A nanobody against a VapC family ribonuclease

A tryptophan sits on a helix of our target, with an arginine one turn before it and a histidine a little beyond. The protein is a VapC toxin family PIN domain ribonuclease from unclassified Bacteroidota, and our binder is a nanobody. Every structure and every verdict on binding here comes from computation, not measurement.

Target: MTYGFDTGFFYRLLDNPDAEAHVREIWAEVLHGTATGVLSFLVCFELYRHGLRGSLPREQTETLVADLPKACRVTPVSSLARCERTARLAHGNGLSMADAFILEAALDHRAERIYTTDADMQRYEGDDLEIVLL

Starting nanobody: QVQLQESGGGLVQAGGSLRLSCAASGSIDRNYVIGWYRQAPGKQRELVAVIVNRRTHYADSVKGRFTISRDNAKNTVYLQMDSLRPEDTAVYYCNAINLFNIGKHYWGQGTQVTVSS

This is the structural model for those sequences.
Amino acid sequence: MTYGFDTGFFYRLLDNPDAEAHVREIWAEVLHGTATGVLSFLVCFELYRHGLRGSLPREQTETLVADLPKACRVTPVSSLARCERTARLAHGNGLSMADAFILEAALDHRAERIYTTDADMQRYEGDDLEIVLL
Amino acid sequence: QVQLQESGGGLVQAGGSLRLSCAASGSIDRNYVIGWYRQAPGKQRELVAVIVNRRTHYADSVKGRFTISRDNAKNTVYLQMDSLRPEDTAVYYCNAINLFNIGKHYWGQGTQVTVSS
Repeated sequence: MTYGFDTGFFYRLLDNPDAEAHVREIWAEVLHGTATGVLSFLVCFELYRHGLRGSLPREQTETLVADLPKACRVTPVSSLARCERTARLAHGNGLSMADAFILEAALDHRAERIYTTDADMQRYEGDDLEIVLL
Repeated sequence: QVQLQESGGGLVQAGGSLRLSCAASGSIDRNYVIGWYRQAPGKQRELVAVIVNRRTHYADSVKGRFTISRDNAKNTVYLQMDSLRPEDTAVYYCNAINLFNIGKHYWGQGTQVTVSS
């Protein structure tokens, strides 16, 4: 199984882990290797910013983000072709720039689902992956 | 640092039961994911069961026969193994992974379980 994640998934993991037992279970699947995680670099950027702004615990957030490549595929937009695909996904589905990059990263790696806290991600109606709203 | 010590392995007849224990010492808390793995000769190590707080997950091959539980007062995780089969023969390992510092993986030394027909 390959899972895409948005920033909201990790925000819930870091902000209130006791209230988010389902989030911790999904993350444990990645840590134990029963699933592969896929992330856009934008997810890492946004998490670092939350730490710097103080909305998440800075040291814990920075430690997790630095280690994400050990458990996940963390992907930049590495070509103009992927940039164009991302722009078309944003335009065609009414998605924000960040959501479109997250969606493109998941599609590029053939993720079966995206775990998200953002209901706007459900505007993607393709059959090639499932959007799971947390 | 976290140290893990397994115990409770041994020889048992098919259909029998064993309880494995994983005693954790050091700075372990509820932010650690504790799991049991096993490795049969010539095979890759595989996940058997995992516990995150009070939620549990089991490999399909052991579901309904094995039960993972945790005693926080003793810093000990248990694997109750019932209705044992010869294919359950393996070295069983305890593992702990920090949810937020995922570069910190801790393994026990392993305990042998042998199920005879």

Numbering runs sequentially along each chain. Mutations are always in the binder, and each variant is built on and compared with the working design, the best so far.

Q: Asn53 in CDR2 only grazes target Arg24. Could you say whether Asn53→Asp is favourable for binding?

A: Yes, it is predicted to be favourable, and it enters the working design. Aspartate forms a salt bridge with Arg24, which probably outweighs repulsion from nearby target Glu25.

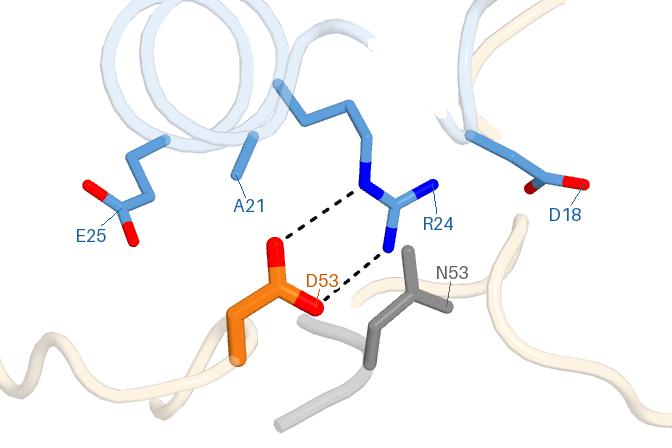
Asn53→Asp near Arg24 and Glu25, with the old side chain gray, the new one orange and target residues blue. Here and below, any dashes link polar atoms that lie close in one sampled model; the description keeps to bonds found in a majority of the models.

Q: Asp53 holds that bridge, while Leu99 in CDR3 rests on target Arg24 and Trp27 and makes a backbone hydrogen bond to Trp27. Would you expect Asp53→Ala with Leu99→Gly to help engagement?

A: No, it should hinder it severely. No reliable complex emerges. Losing both a charge and a hydrophobic side chain is the likely cause.

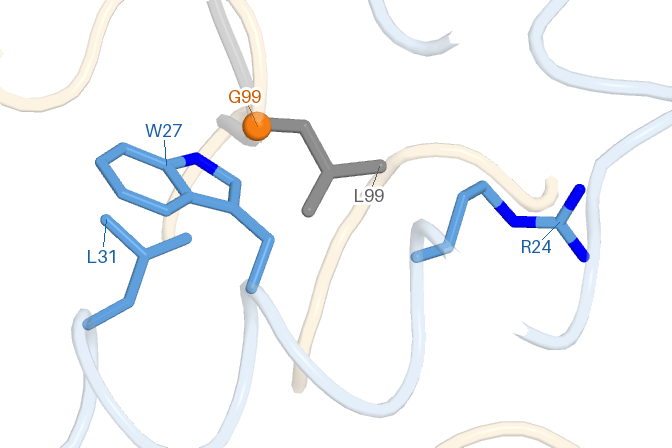
Leu99→Gly beside target Arg24, Trp27 and Leu31.

Q: Arg30 in CDR1 pairs with target Asp18, and Ile97 in CDR3 lies against target Leu31 and His32. Is Arg30→Tyr with Ile97→Leu an improvement or a regression?

A: A predicted regression. Tyrosine contacts target Pro17, Asp18 and Arg24 but cannot form a salt bridge, while leucine reaches only Leu31. Either mutation could be responsible.

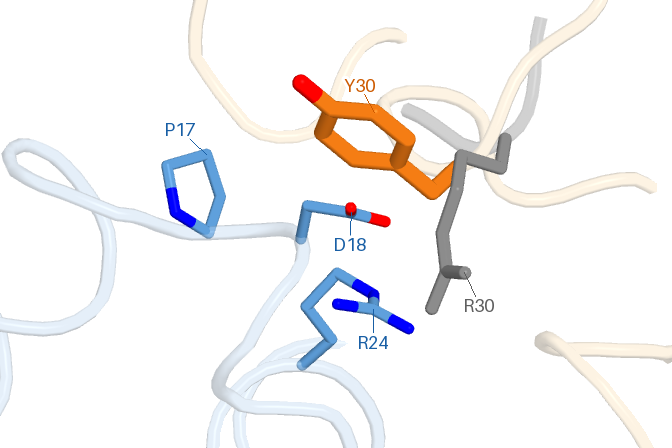
Arg30→Tyr beside target Pro17, Asp18 and Arg24.

Q: In CDR3, Phe100 nestles against target Leu13, Leu14, Pro17 and Gln60, and the Gly103 backbone hydrogen-bonds to target Asp67. Before we order Phe100→Tyr with Gly103→Ala, does it hurt binding?

A: No, it is predicted to help, and both are carried forward. Tyrosine keeps most of the ring contacts and adds a hydrogen bond to the Leu13 backbone. Ala103 makes no lasting contact, but binder Ile102 now bonds to Asp67. The hydroxyl is a plausible contributor, though it is not tested alone.

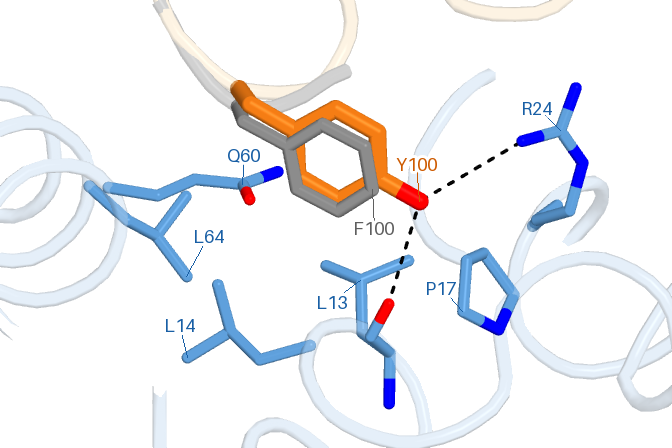
Phe100→Tyr among target Leu13, Leu14, Pro17 and Gln60.

Q: Asn31 in CDR1 brushes target Arg24, and Asn101 in CDR3 leans on target Thr63. Is it true that Asn31→Gln with Asn101→Val leaves binding unaffected?

A: No, predicted binding drops. Valine still meets Thr63, while glutamine finds no steady partner. Binder Leu99 and Ile102 lose contact with target Ala28 and Lys70 respectively, suggesting that CDR3 shifts.

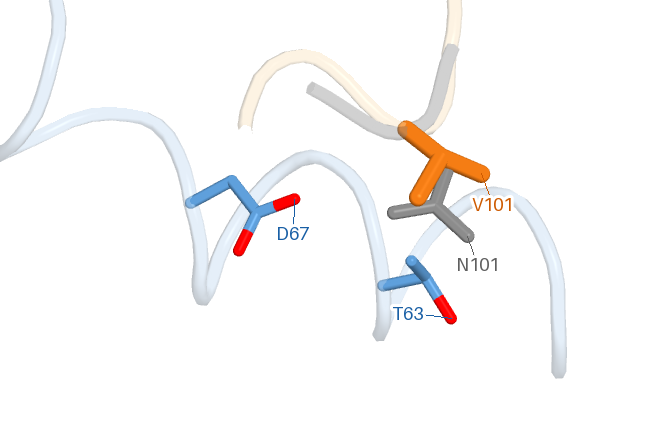
Asn101→Val near target Thr63 and Asp67.

Q: Tyr100 bonds to the target Leu13 backbone, and Ile102 lies along target Asp67 and Lys70. Is Tyr100→Pro with Ile102→Arg a favourable change?

A: No, it is computed to be highly unfavourable, with no trustworthy docking. Proline removes the aromatic ring and constrains the loop, and arginine may put a positive charge near Lys70.

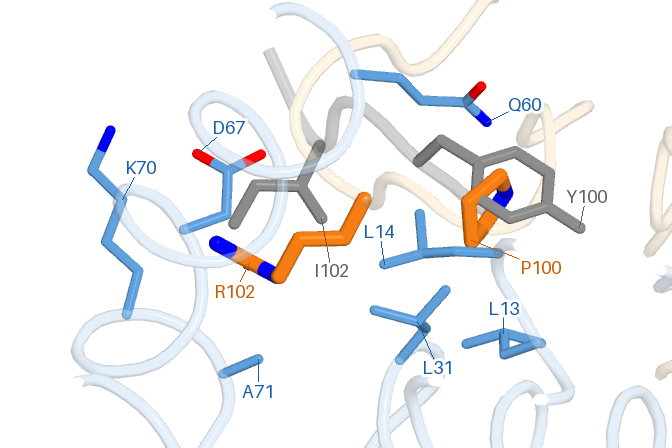
Tyr100→Pro and Ile102→Arg with target Leu13, Leu14, Gln60, Asp67 and Lys70.

Q: Val33 in CDR1 sits against target Ala28. Would you expect Val33→His to help?

A: No, it should hinder engagement badly. Histidine touches Ala28 and target His32, but the binder's framework Leu47 loses His32. The ring is probably too bulky so close to the helix.

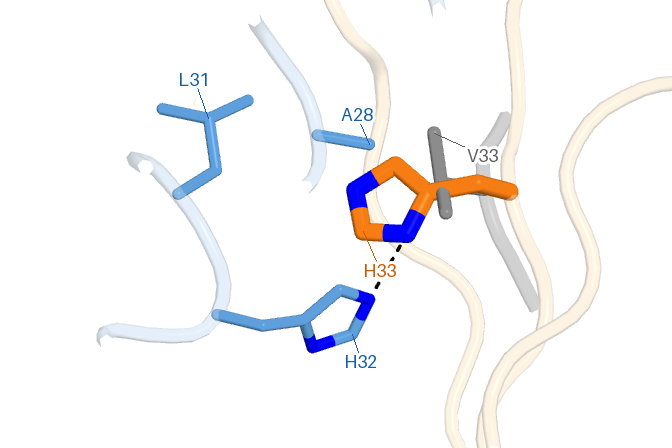
Val33→His beside target Ala28, Leu31 and His32.

Q: Take the same valine on target Ala28. Is Val33→Gln an improvement or a regression?

A: A predicted regression, though milder than with histidine. Glutamine only skims target Ala28 and His32, and Leu47 again loses its contact. Both results suggest a spot suited to a compact, nonpolar side chain.

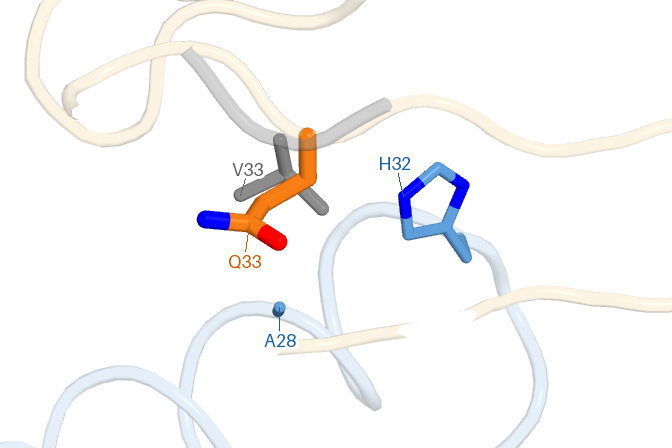
Val33→Gln beside target Ala28 and His32.

Q: In CDR3, Asn95 has no steady partner, while Leu99 spans target Arg24, Trp27 and Ala28. Does Asn95→Ser with Leu99→Tyr hurt binding?

A: Yes, predicted binding suffers. Serine just reaches target His32. Tyrosine keeps Arg24 and Trp27 but loses Ala28, and neighbouring Tyr100 slips off target Leu14. The larger ring may fit less snugly.

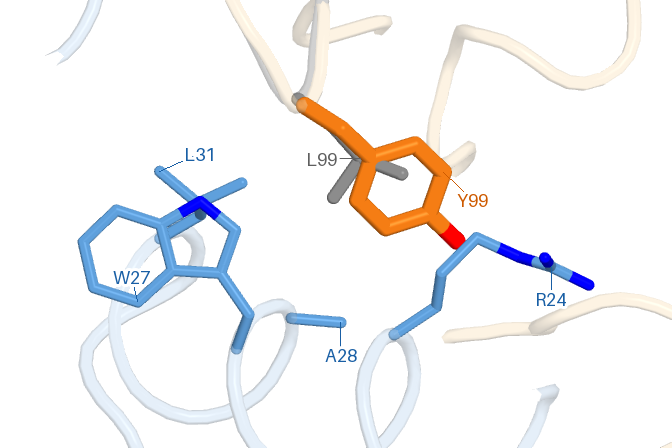
Leu99→Tyr beside target Arg24, Trp27 and Ala28.

Q: Arg30 pairs with target Asp18 and makes a backbone hydrogen bond to target Arg24, whose like charge lies close. Is it true that Arg30→Ser leaves binding unaffected?

A: Yes, it is essentially unaffected in the model, and the working design stays. Serine keeps the backbone bond. Losing the salt bridge may be offset by relieving the repulsion.

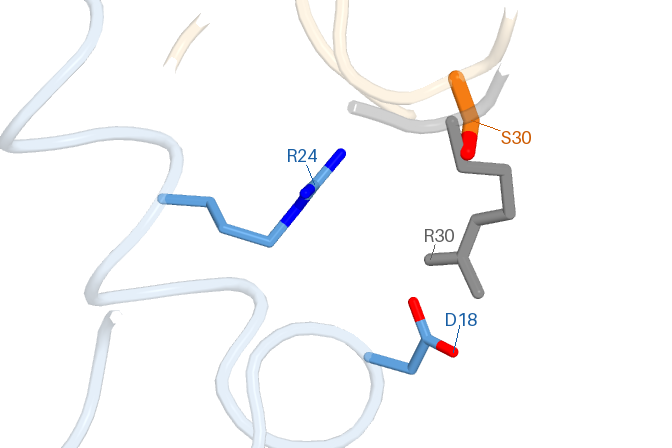
Arg30→Ser near target Asp18 and Arg24.

Q: Arg30 still pairs with target Asp18, and Val52 in CDR2 covers target Arg24, Glu25 and Ala28. Is Arg30→Tyr with Val52→Ala favourable?

A: No, it is predicted to be very unfavourable. Tyrosine hydrogen-bonds to Asp18, but alanine reaches only Glu25, and Ile102 loses its hold on target Asp67 and Lys70. Thinner packing at 52 may matter, although Tyr30 also appears in an earlier regression.

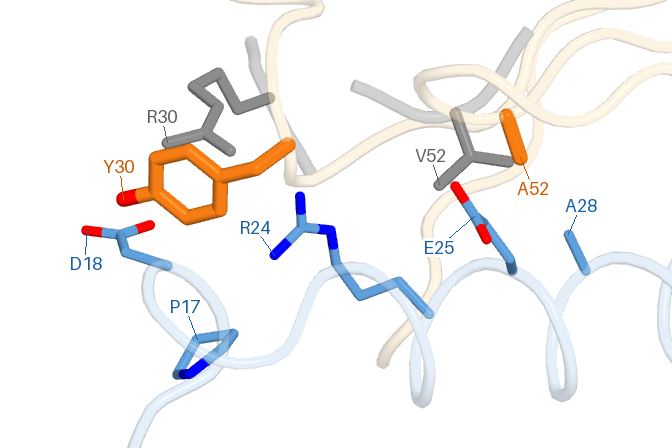
Arg30→Tyr and Val52→Ala with target Asp18, Arg24, Glu25 and Ala28.

Q: Asp53 bridges to target Arg24, and Tyr100 contacts target Leu13, Leu14 and Gln60. Would you expect Asp53→Val with Tyr100→Trp to help?

A: No, engagement should be far poorer. Tryptophan keeps those contacts and the bond to Leu13, adding target Pro17, while valine touches only target Ala21. The missing salt bridge is the more visible suspect.

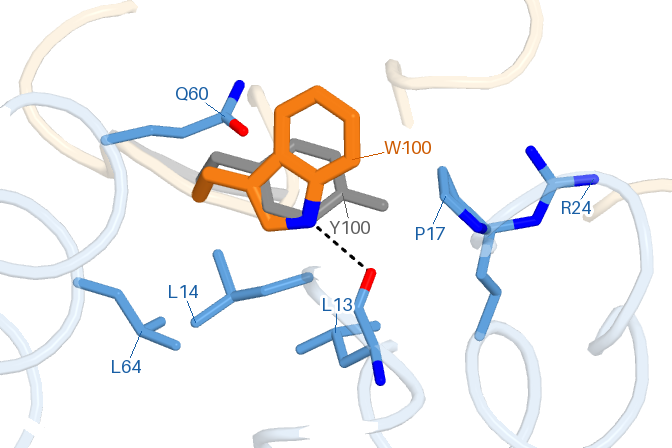
Tyr100→Trp among target Leu13, Leu14, Pro17 and Gln60.

Q: Start again from Asp53 on target Arg24 and Tyr100 on target Leu13. Is Asp53→Asn with Tyr100→Phe an improvement or a regression?

A: A predicted regression. Asparagine grazes target Ala21 and Arg24, and phenylalanine packs without the hydrogen bond. Since the shapes hardly change, the charge, the hydroxyl or both probably matter.

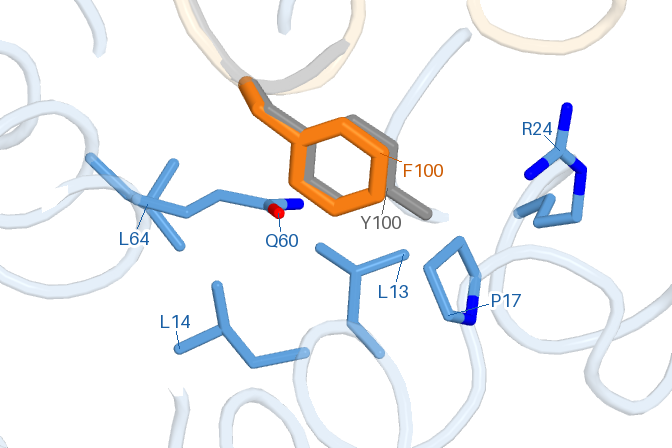
Tyr100→Phe among target Leu13, Leu14, Pro17 and Gln60.

Q: Ile34 in CDR1 has no steady target contact, and Val50 in CDR2 rests on target His32. Does Ile34→Leu with Val50→Thr hurt binding?

A: No, it is predicted to help, and both join the working design. Threonine still rests on His32, Leu34 stays off the target, and Arg30 gains a hydrogen bond to the backbone of target Pro17. A hydroxyl may suit the polar histidine, but the contacts do not clearly explain the gain.

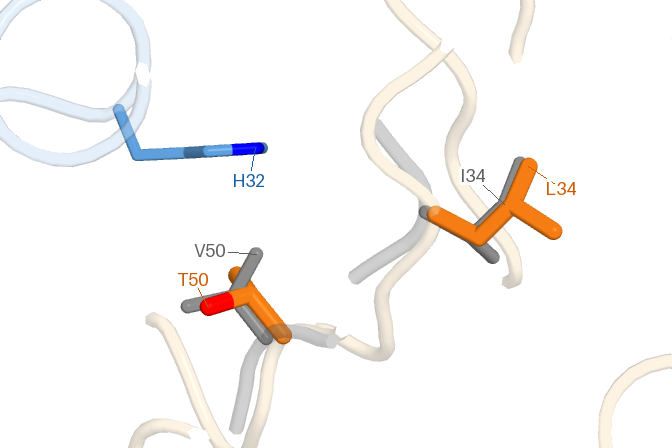
Val50→Thr and Ile34→Leu, shown with target His32.

Q: Asp53 touches target Ala21 and bridges to Arg24, while Leu99 covers target Arg24, Trp27 and Ala28. Is it true that Asp53→Val with Leu99→Asn leaves binding unaffected?

A: No, predicted binding falls steeply. Valine retains only Ala21 and asparagine only Trp27. Both leave Arg24, and Tyr100 loses a hydrogen bond to it, so the weakened hold on that arginine probably contributes.

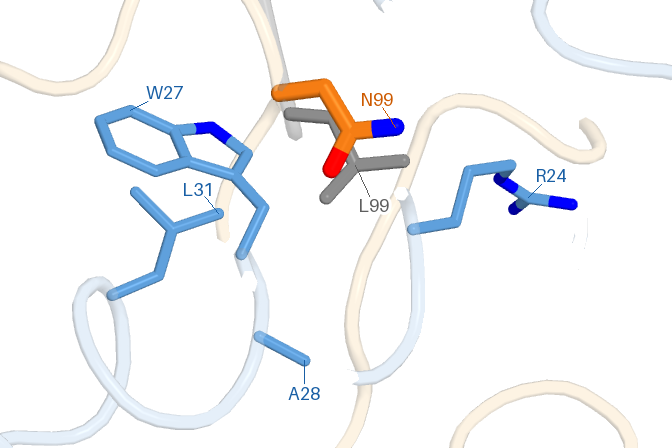
Leu99→Asn beside target Arg24, Trp27 and Ala28.

Q: Leu99 lies across target Arg24, Trp27 and Ala28, and Ile102 along target Asp67 and Lys70. Is Leu99→Ile with Ile102→Phe favourable?

A: No, it is computed to be strongly unfavourable. Isoleucine trades Ala28 for target Leu13, and phenylalanine spreads over target Trp27, Leu31, Leu64, Leu68 and Ala71. Yet binder Val33 and framework Tyr37 both lose target His32. The new packing may tilt the nanobody, so more local contact need not mean a better fit.

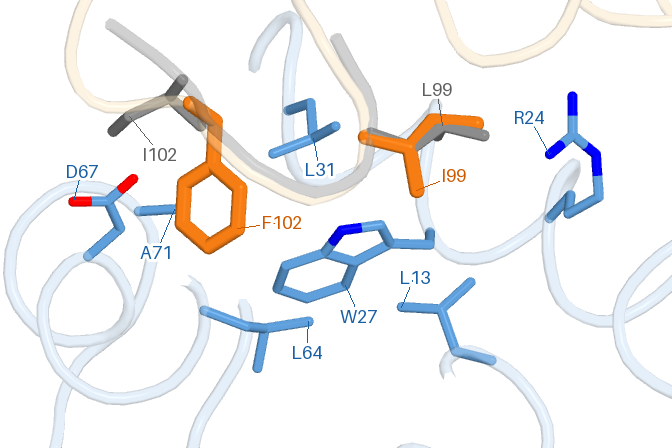
Ile102→Phe and Leu99→Ile among target Leu13, Trp27, Leu31, Leu64 and Asp67.

Q: Asp53 pairs with target Arg24, and Tyr100 hydrogen-bonds to both Arg24 and the target Leu13 backbone. Would you expect Asp53→Asn with Tyr100→Leu to help?

A: No, it should hinder engagement. Asparagine bonds to target Glu25 instead. Leucine touches target Leu13 and Gln60, with a backbone bond to the latter, but loses Leu14 and both of tyrosine's hydrogen bonds. The replacements seem not to repay the losses.

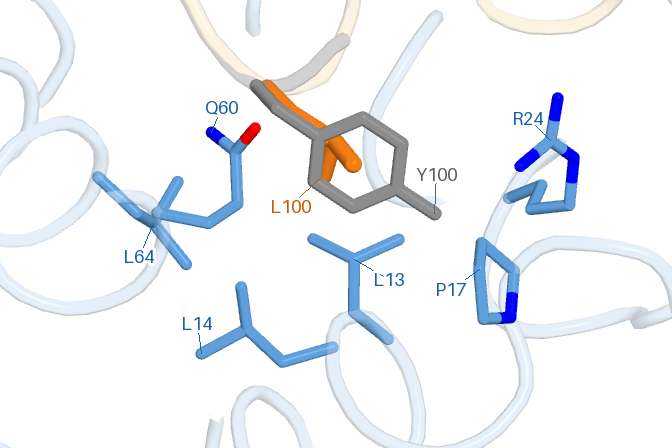
Tyr100→Leu among target Leu13, Leu14, Arg24 and Gln60.

Q: Arg30 contacts target Pro17, Asp18 and Arg24, while Arg54 in CDR2 has no steady partner. Is Arg30→Ser with Arg54→Gly an improvement or a regression?

A: A predicted improvement, and both are kept. Serine retains only the backbone bond to Arg24, Gly54 stays off the target, and binder His57 gains contact with target Thr34. Less positive charge near Arg24, or a more relaxed CDR2 turn, could help. Ser30 alone is neutral in an earlier working design, which hints at a role for Gly54 without isolating it.

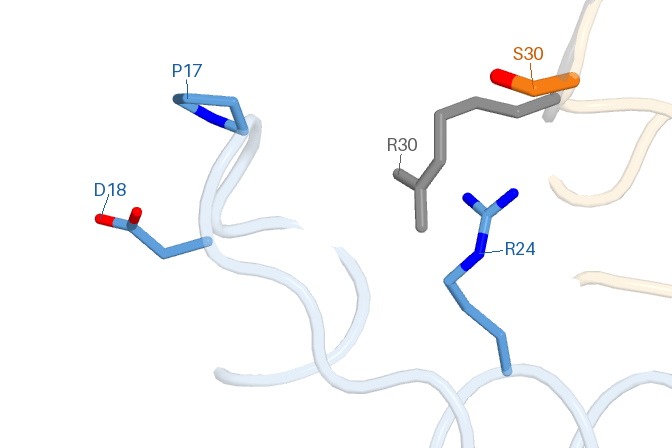
Arg30→Ser near target Pro17, Asp18 and Arg24.

That variant is the best overall, with a confidently modelled interface and predicted binding far better than the start. It carries Arg30→Ser, Ile34→Leu, Val50→Thr, Asn53→Asp, Arg54→Gly, Phe100→Tyr and Gly103→Ala.

Final nanobody: QVQLQESGGGLVQAGGSLRLSCAASGSIDSNYVLGWYRQAPGKQRELVATIVDGRTHYADSVKGRFTISRDNAKNTVYLQMDSLRPEDTAVYYCNAINLYNIAKHYWGQGTQVTVSS

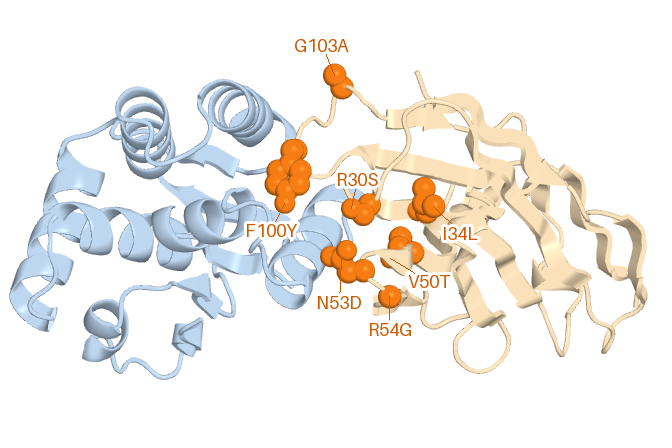
The final complex, with the target pale blue, the binder pale orange and side chains that differ from the start as orange spheres.

What does this target want? The predictions favor a binder that surrounds target Arg24, with an acidic residue at 53 and hydrogen bonds from Ser30, Asn31 and Tyr100, while binder Arg55 pairs with target Glu25. In CDR3 they favor leucine at 99 against target Trp27, tyrosine at 100 against target Leu13 and Leu14, and isoleucine at 102 along target Asp67 and Lys70. Compact Val33 covers target Ala28 and joins binder Tyr37 and Thr50 around target His32.

They disfavor larger polar residues at 33 and, with the caution that these mutations come in pairs, removing the charge at 53, replacing Leu99 or Tyr100, shrinking Val52, and placing tyrosine at 30 or bulky residues at 102. The salt bridge to target Asp18 appears dispensable.